The surface that the binder covers runs from a helix near the target's N terminus, across nearby strands, to a second short helix, and it mixes hydrophobic side chains with acidic ones. The target is a MoaD/ThiS family protein from the TACK group, and the binder is a helical minibinder of 91 residues.

Target sequence: MPLIEDFLDMYSMWKHVERTIKVYVQGELLELPWNTTVRDIHDMTDHNRESYIALVNGKPAPEDRYLEEGDVVMFTRITYHFSPVGGRG

Starting binder sequence: SKRLIRKIKNSIERISELAKKYAKGSKLQLRKLLYLLKKAEDAAIREAKSGGSRGAAVKIIKQPIPFIASHMKSDKDAKRFFKEVAMVLKQ

Backbone model:
Amino acid sequence: MPLIEDFLDMYSMWKHVERTIKVYVQGELLELPWNTTVRDIHDMTDHNRESYIALVNGKPAPEDRYLEEGDVVMFTRITYHFSPVGGRG
Amino acid sequence: SKRLIRKIKNSIERISELAKKYAKGSKLQLRKLLYLLKKAEDAAIREAKSGGSRGAAVKIIKQPIPFIASHMKSDKDAKRFFKEVAMVLKQ
């Protein structure tokens, strides 16, 4: 009973998978759940927020921004433009 | 609830190995699926720590399974994935 019924239950759920979005992540097209955020992409790809800024469609994005169909997500490393750390002091 | 947390972790580990076995696509595609399992694990552990039942934890673990199955190499592999996940969750 349990094994076959569990399979049928999960198969039924598979036919009704929640709405998804397609997003480019580091150049690769991914199908993601509709409620995926920038934070999820940081975590999924191990780009910690202390070292990396997420760019959505070329612009910095807050971590709680929901992604939308067709978004392009890239990461850039945080750098300081005026001097290395030692140059300040 | 230490025993339940251990069972949750073991179940997620075993399901993750099944995803690695049957999933199609690149390393990034696989990381996506494994990340969803990690989120479910964290949520199931939080439920267990709050006094939740094994059944409540299993329900949480089941949530990403249909989405993950939709990323298998074939319908045959998806059906096998479902069957093997069901076996893991019965233990």
């Amino acid at each position: 009973m349990p094994l076959i019924e569990d399979f049928l239950d999960m198969y039924s759920m598979w036919k009704h998978v929640e709405r998804t979005i397609k997003v480019y992540v580091q150049g690769e097209l991914l199908e993601l759940p509709w409620n995926t955020t920038v934070r999820d992409i940081h975590d999924m790809t191990d780009h910690n927020r202390e070292s990396y800024i997420a760019l959505v469609n070329g612009k910095p994005a807050p971590e709680d921004r929901y992604l939308e169909e067709g978004d392009v997500v890239m990461f850039t490393r945080i750098t300081y433009h005026f001097s290395p750390v030692g140059g300040r002091g | 609830s230490k025993r339940l947390i251990r069972k949750i972790k073991n179940s997620i580990e075993r399901i993750s190995e099944l995803a690695k076995k049957y999933a199609k696509g690149s390393k990034l595609q696989l990381r996506k699926l494994l990340y969803l399992l990690k989120k479910a694990e964290d949520a199931a552990i939080r439920e267990a720590k709050s006094g939740g039942s094994r059944g409540a934890a299993v329900k949480i673990i089941k949530q990403p399974i249909p989405f993950i199955a939709s990323h298998m190499k074939s319908d045959k592999d998806a059906k096998r994935f479902f069957k093997e996940v069901a076996m893991v969750l019965k233990q």

All structures here are computed, and so is the direction of each change in binding; nothing has been checked by experiment. Each design mutates the best binder so far, called the reference, and is compared with it.

## Design 1: Y35R, K62W and V85Y

What happens when Y35R, K62W and V85Y are made together? The predicted effect is strongly negative. In the reference, binder Tyr35 hydrogen-bonds to target Asp40 and lies against Asp40, Asp43 and Met44, while binder Lys62 and Val85 both touch target Met10. The mutant cannot be placed reliably on the target. Larger rings may crowd Met10, or Tyr35 may be missed, but no single mutation can be blamed.

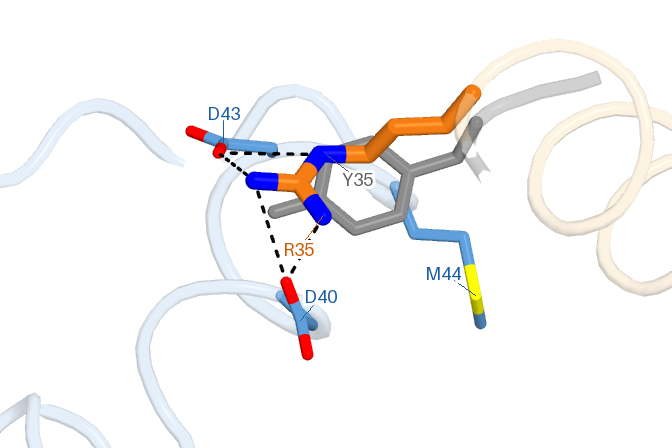
Y35R beside target Asp40, Asp43 and Met44, with the old side chain gray, the new one orange and the target's residues blue. These views use one predicted model apiece and draw its polar contacts as dashes; the discussion ignores those that don't recur across predictions.

## Design 2: R31Y

How does R31Y, on the binder's second helix, fare? It comes out far behind in the prediction. Binder Arg31 rests against target Thr45 and forms a salt bridge with Asp46. With tyrosine, no dependable model of the complex emerges. A neutral ring cannot supply that charge pairing, which is a plausible reason for the loss.

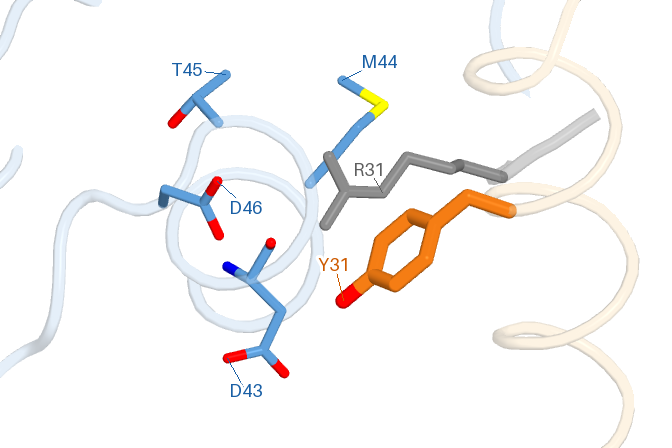
R31Y with target Asp43, Met44, Thr45 and Asp46.

## Design 3: F67Y

What does the added hydroxyl of F67Y do? It is expected to hurt badly. Binder Phe67, on the third helix, sits against target Thr20, Glu31, Leu32 and Pro33, whereas the tyrosine version has no convincing placement. The site may lack room for the hydroxyl, or may bury it without a hydrogen-bond partner.

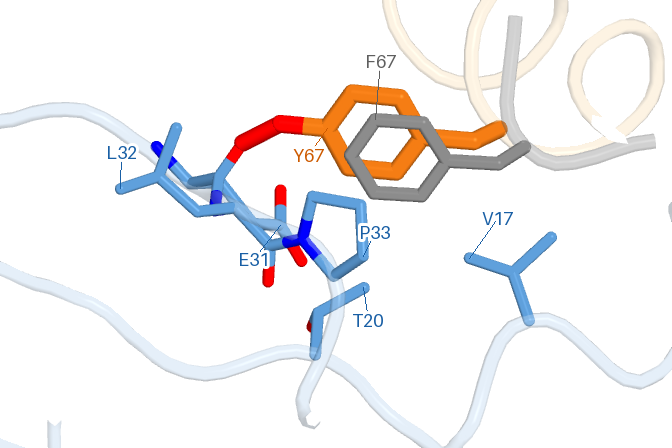
F67Y among target Val17, Thr20, Glu31, Leu32 and Pro33.

## Design 4: K83M

Where does K83M, on the binder's fourth helix, leave the design? Ahead in the prediction, so it becomes the reference. Binder Lys83 only grazes target Phe7, and methionine lightly brushes both Phe7 and Leu3. These contacts are slight, but an uncharged side chain probably suits such hydrophobic neighbours better than a charged one.

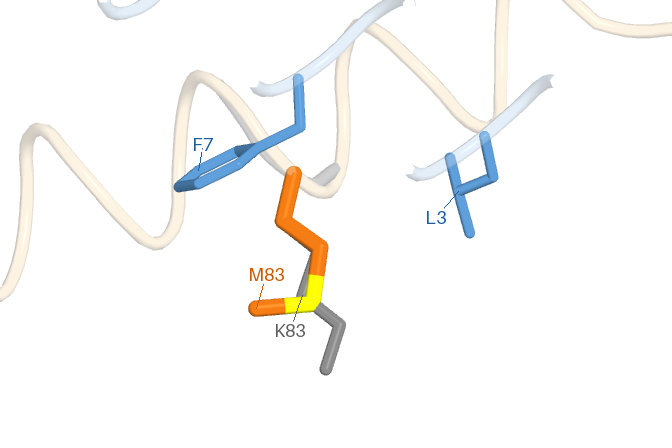
K83M next to target Leu3 and Phe7.

## Design 5: P66V

What follows when P66V replaces a proline in the third helix? The design falls far behind in the prediction. Binder Pro66 lies against target Met13, and with valine the binder's position becomes uncertain. Proline usually disturbs a helix, but here its compact ring, or a bend it imposes, may fit the helix to the target.

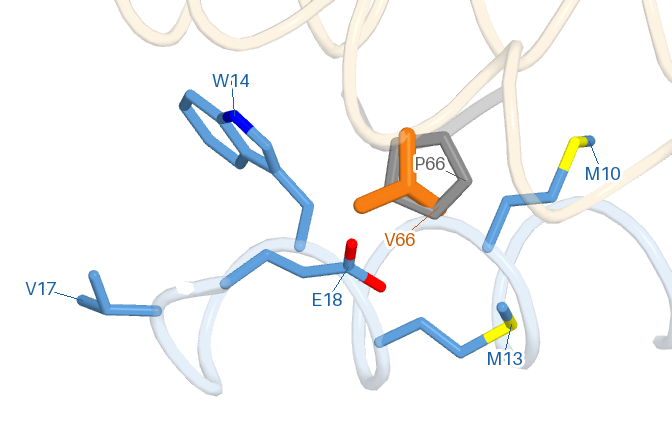
P66V facing target Met10, Met13, Trp14, Val17 and Glu18.

## Design 6: K79E

How does the charge reversal K79E turn out? The predicted effect is positive, and the mutation joins K83M in the reference. Binder Lys79 touches target Tyr11, and so does the glutamate that replaces it. The contacts therefore do not explain the gain.

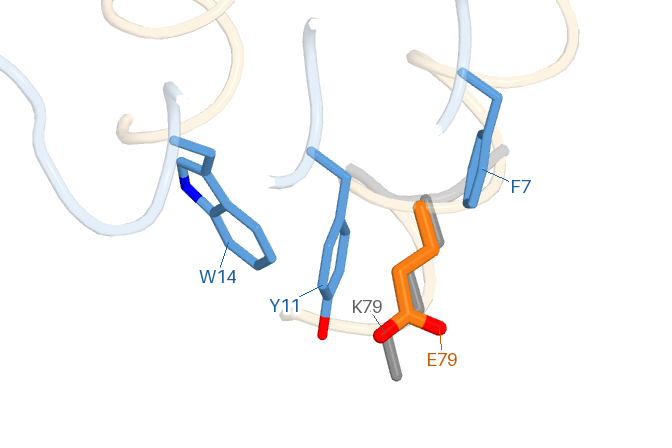
K79E near target Phe7, Tyr11 and Trp14.

## Design 7: P66I

What about isoleucine in place of the proline, P66I? This mutation is expected to hurt greatly. Binder Pro66 meets target Met13 in the reference, while the mutant yields no trustworthy complex. Isoleucine and valine both branch close to the backbone and lack proline's ring, so either crowding or an altered helix shape could account for both results.

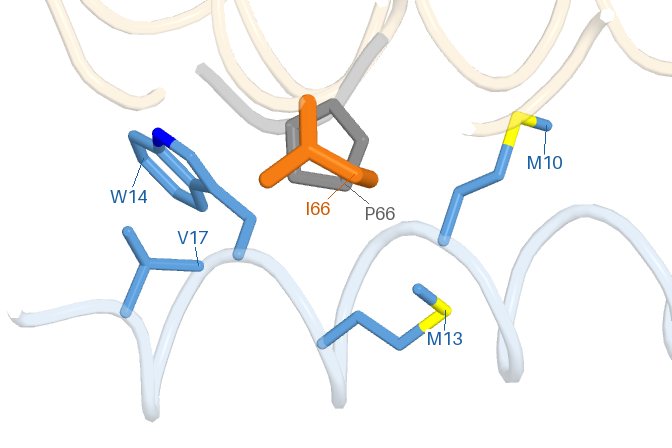
P66I facing target Met10, Met13, Trp14 and Val17.

## Design 8: M87Y

Does M87Y make a difference? The prediction is about level, and the reference keeps methionine. Binder Met87 rests on target Leu3, as does the tyrosine. This contact appears to accept either a flexible chain or a ring.

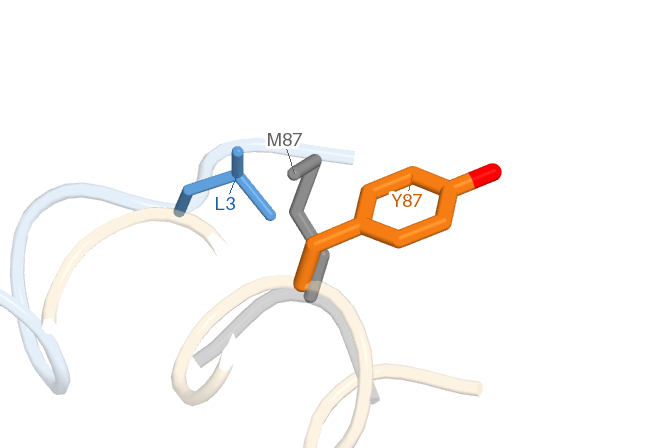
M87Y beside target Leu3.

## Design 9: F67R

What comes of exchanging a ring for a charge with F67R? The predicted effect is large and negative. In the current reference, binder Phe67 contacts target Val17, Thr20, Glu31, Leu32 and Pro33. Arginine could in principle pair with Glu31, yet the mutant finds no reliable bound arrangement. Together with F67Y, this suggests a site that prefers a wholly nonpolar side chain of phenylalanine's shape.

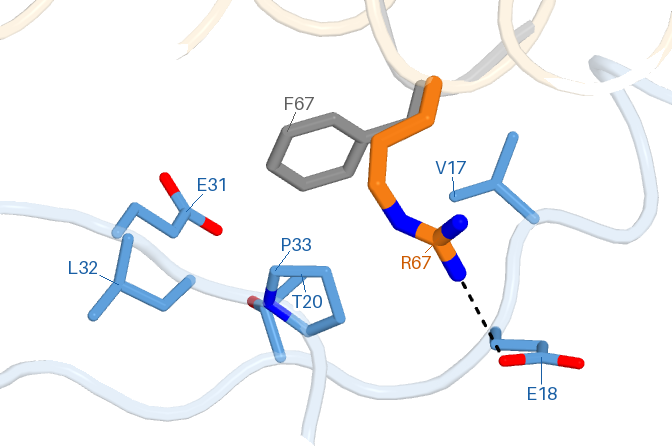
F67R among target Val17, Glu18, Thr20, Glu31, Leu32 and Pro33.

## Design 10: F82M

How does F82M compare with the reference? It comes out ahead in the prediction and is carried forward. Like the phenylalanine before it, binder Met82 contacts target Phe7, Met10, Tyr11 and Trp14. Elsewhere, binder Lys62 now reaches target Asp6, and binder Ala69 and Glu79 reach target Trp14, while binder Phe67 loses touch with target Val17. Flexible methionine may settle among the target's aromatic rings more easily, letting the neighbouring residues draw closer.

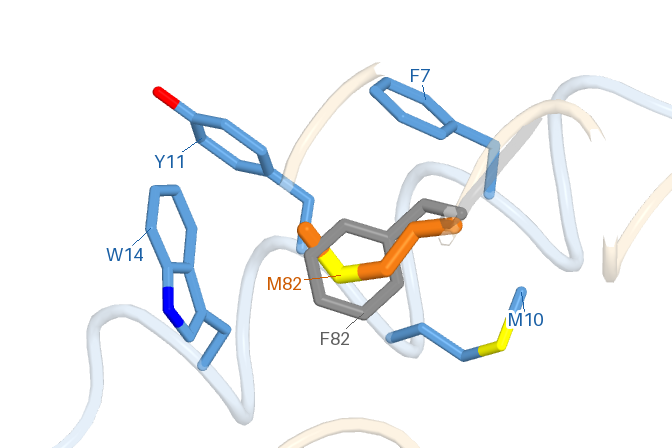
F82M against target Phe7, Met10, Tyr11 and Trp14.

## Design 11: K32V, L36Q and K90A

What is the combined effect of K32V, L36Q and K90A? The set is expected to help, and all three enter the reference. Binder Val32 keeps the lysine's contacts with target Leu32 and Met44 but gives up its hydrogen bond to the backbone of target Glu31. Binder Gln36 lies on target Pro33, as leucine does. Binder Ala90 settles against target Leu3, where lysine only skims Pro2 and Leu3.

Nearby hydrogen bonds rearrange too. Binder Gln29 switches from the backbone of target Leu29 to that of Glu31, binder Tyr35 gains a bond to target Asp43, and binder His71 gains one to target Glu31. Shorter side chains may allow a closer fit, but the gain cannot be assigned to any one mutation.

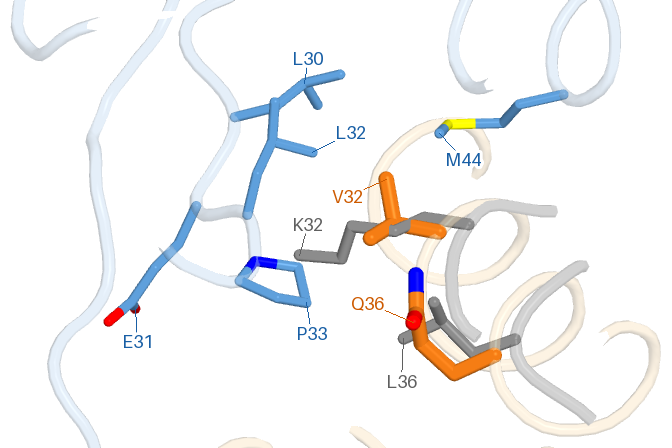
K32V and L36Q with target Leu30, Glu31, Leu32, Pro33 and Met44.

## Design 12: L28F

What does the larger side chain of L28F bring? The predicted effect is roughly neutral, so leucine stays. Binder Leu28 touches target Glu28 and Leu30, and phenylalanine reaches target Val25 and Thr45 as well. Touching more of the target does not by itself make a better design.

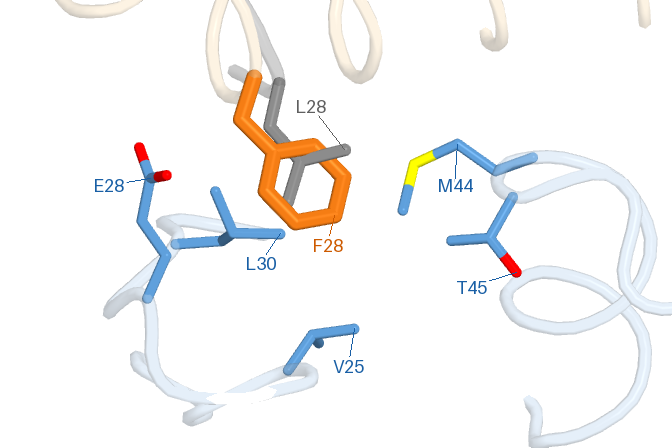
L28F near target Val25, Glu28, Leu30, Met44 and Thr45.

## Design 13: H71Q

How does H71Q affect the design? It comes out about even in the prediction and is not adopted. Binder His71 lies against target Glu31 and hydrogen-bonds to it, and glutamine does both. Each can donate a hydrogen bond, which probably makes them interchangeable here.

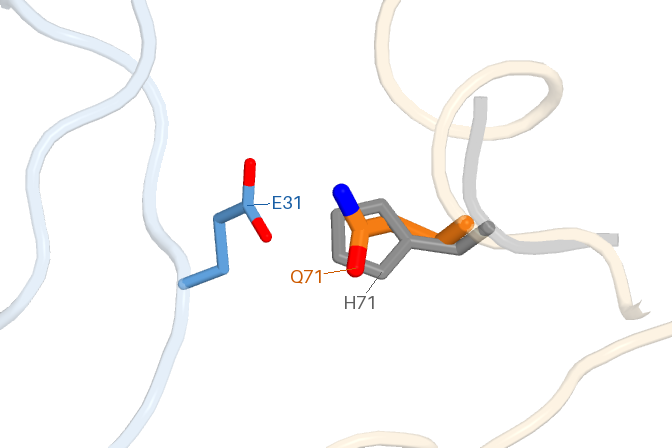
H71Q beside target Glu31.

## Design 14: V58I

Does the extra carbon of V58I matter? It is expected neither to help nor to hurt, and valine remains. Binder Val58 has only a glancing contact with target Asp6, and the same holds for isoleucine, as suits a position at the rim of the interface.

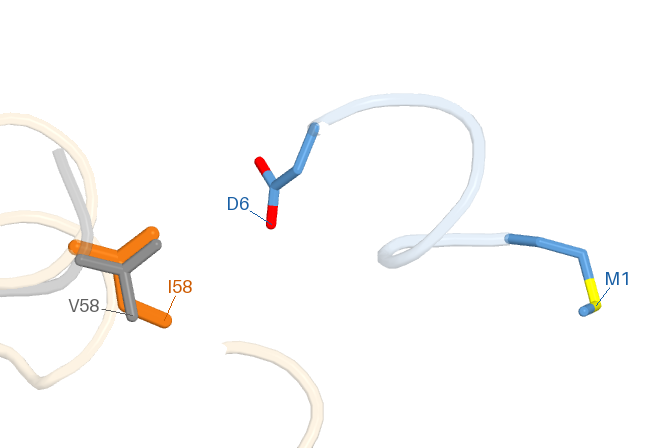
V58I with target Met1 and Asp6.

## Design 15: R54L

What happens when R54L removes a positive charge? The prediction hardly moves, and the reference stands. Neither arginine nor leucine at binder position 54 keeps a lasting contact with the target, so there seems to be little to gain or lose.

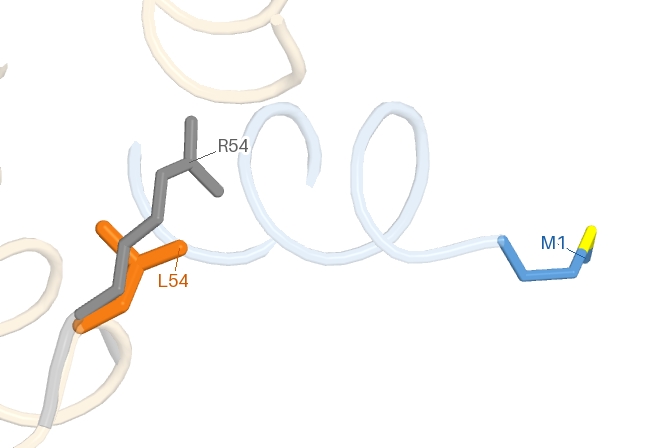
R54L with target Met1.

## Design 16: V58F

And what if V58F introduces a ring? The design is roughly tied with the reference in the prediction and is set aside. Binder Val58 grazes target Asp6, while phenylalanine makes no consistent contact at all. As with isoleucine, the added bulk apparently finds nothing to fill.

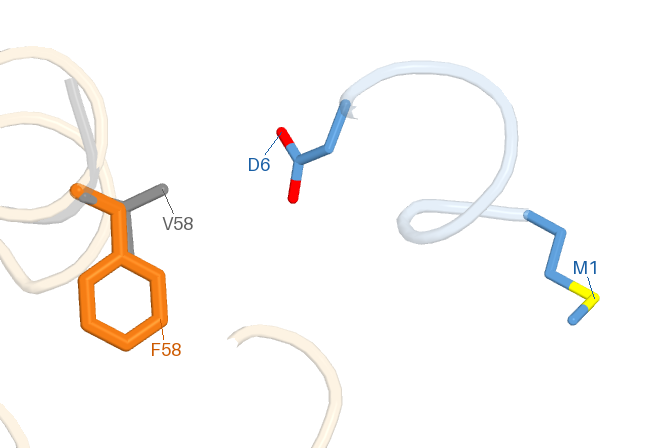
V58F with target Met1 and Asp6.

## Design 17: A69V

Where does A69V land? Close to the reference in the prediction, so alanine is retained. Binder Ala69 and its valine replacement both touch target Trp14, but with valine, binder Pro66 and Glu79 lose their contacts with that ring. The larger side chain may simply take over from its neighbours.

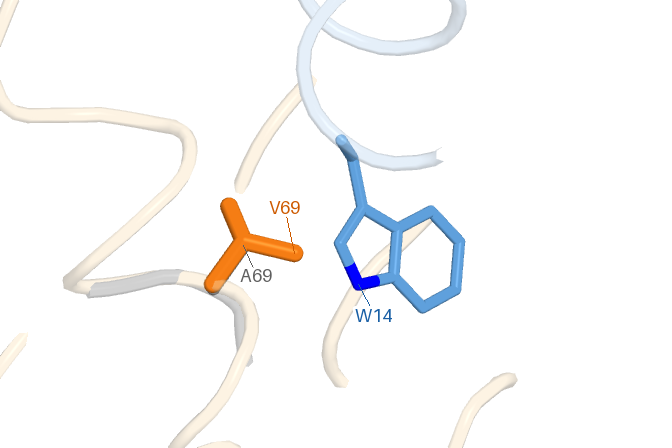
A69V against target Trp14.

## Design 18: E79V

What does E79V do at a position already mutated once? The predicted effect is negligible, and glutamate stays. Binder Glu79 contacts target Tyr11 and Trp14; valine adds target Phe7, while binder Met87 loses target Leu3. Since valine does about as well as glutamate, the earlier gain from K79E may owe more to removing lysine than to adding a negative charge.

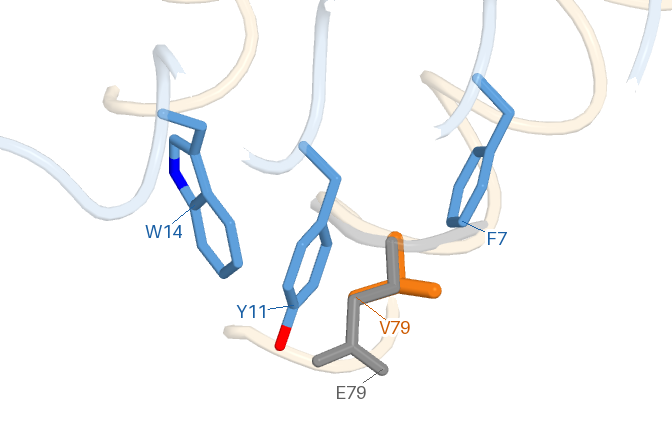
E79V near target Phe7, Tyr11 and Trp14.

## What the target wants

The best design overall is design 11, which carries K32V, L36Q, K79E, F82M, K83M and K90A. It comes out far ahead of the start in the prediction, and its interface is modelled with confidence.

Final binder sequence: SKRLIRKIKNSIERISELAKKYAKGSKLQLRVLLYQLKKAEDAAIREAKSGGSRGAAVKIIKQPIPFIASHMKSDKDAERFMMEVAMVLAQ

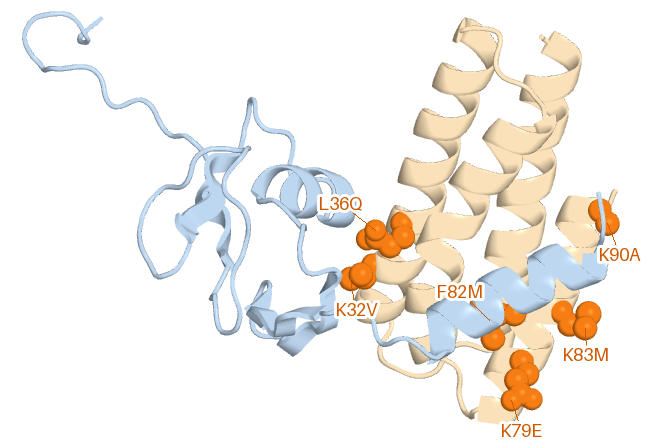
The whole final complex, with the target pale blue, the binder pale orange and the side chains that differ from the start as orange spheres.

Along the target's N-terminal helix, the predictions favor mostly nonpolar side chains on the binder's fourth helix. Methionine is preferred to phenylalanine at binder position 82, among target Phe7, Met10, Tyr11 and Trp14, and to lysine at binder position 83. Lysine is also best avoided at binder position 79, where glutamate and valine serve about equally. Binder Val32, Gln36 and Ala90 are supported only as a group.

At the target's acidic patch, the predictions favor keeping binder Arg31, which pairs with target Asp46. Binder Lys39 pairs with target Asp40, and binder Tyr35 hydrogen-bonds to target Asp40 and Asp43, though neither is tested alone. On the binder's third helix, they favor proline at 66, against target Met13 and Trp14, and phenylalanine at 67, against target Thr20, Leu32 and Pro33, while histidine or glutamine at 71 can bond to target Glu31.

The binder changes that the predictions disfavor most are tyrosine at 31, valine or isoleucine at 66, a hydroxyl or positive charge at 67, and the combination of Y35R, K62W and V85Y. Extra bulk at binder positions 28, 58, 69 and 87, like leucine at 54, is tolerated but brings no predicted gain.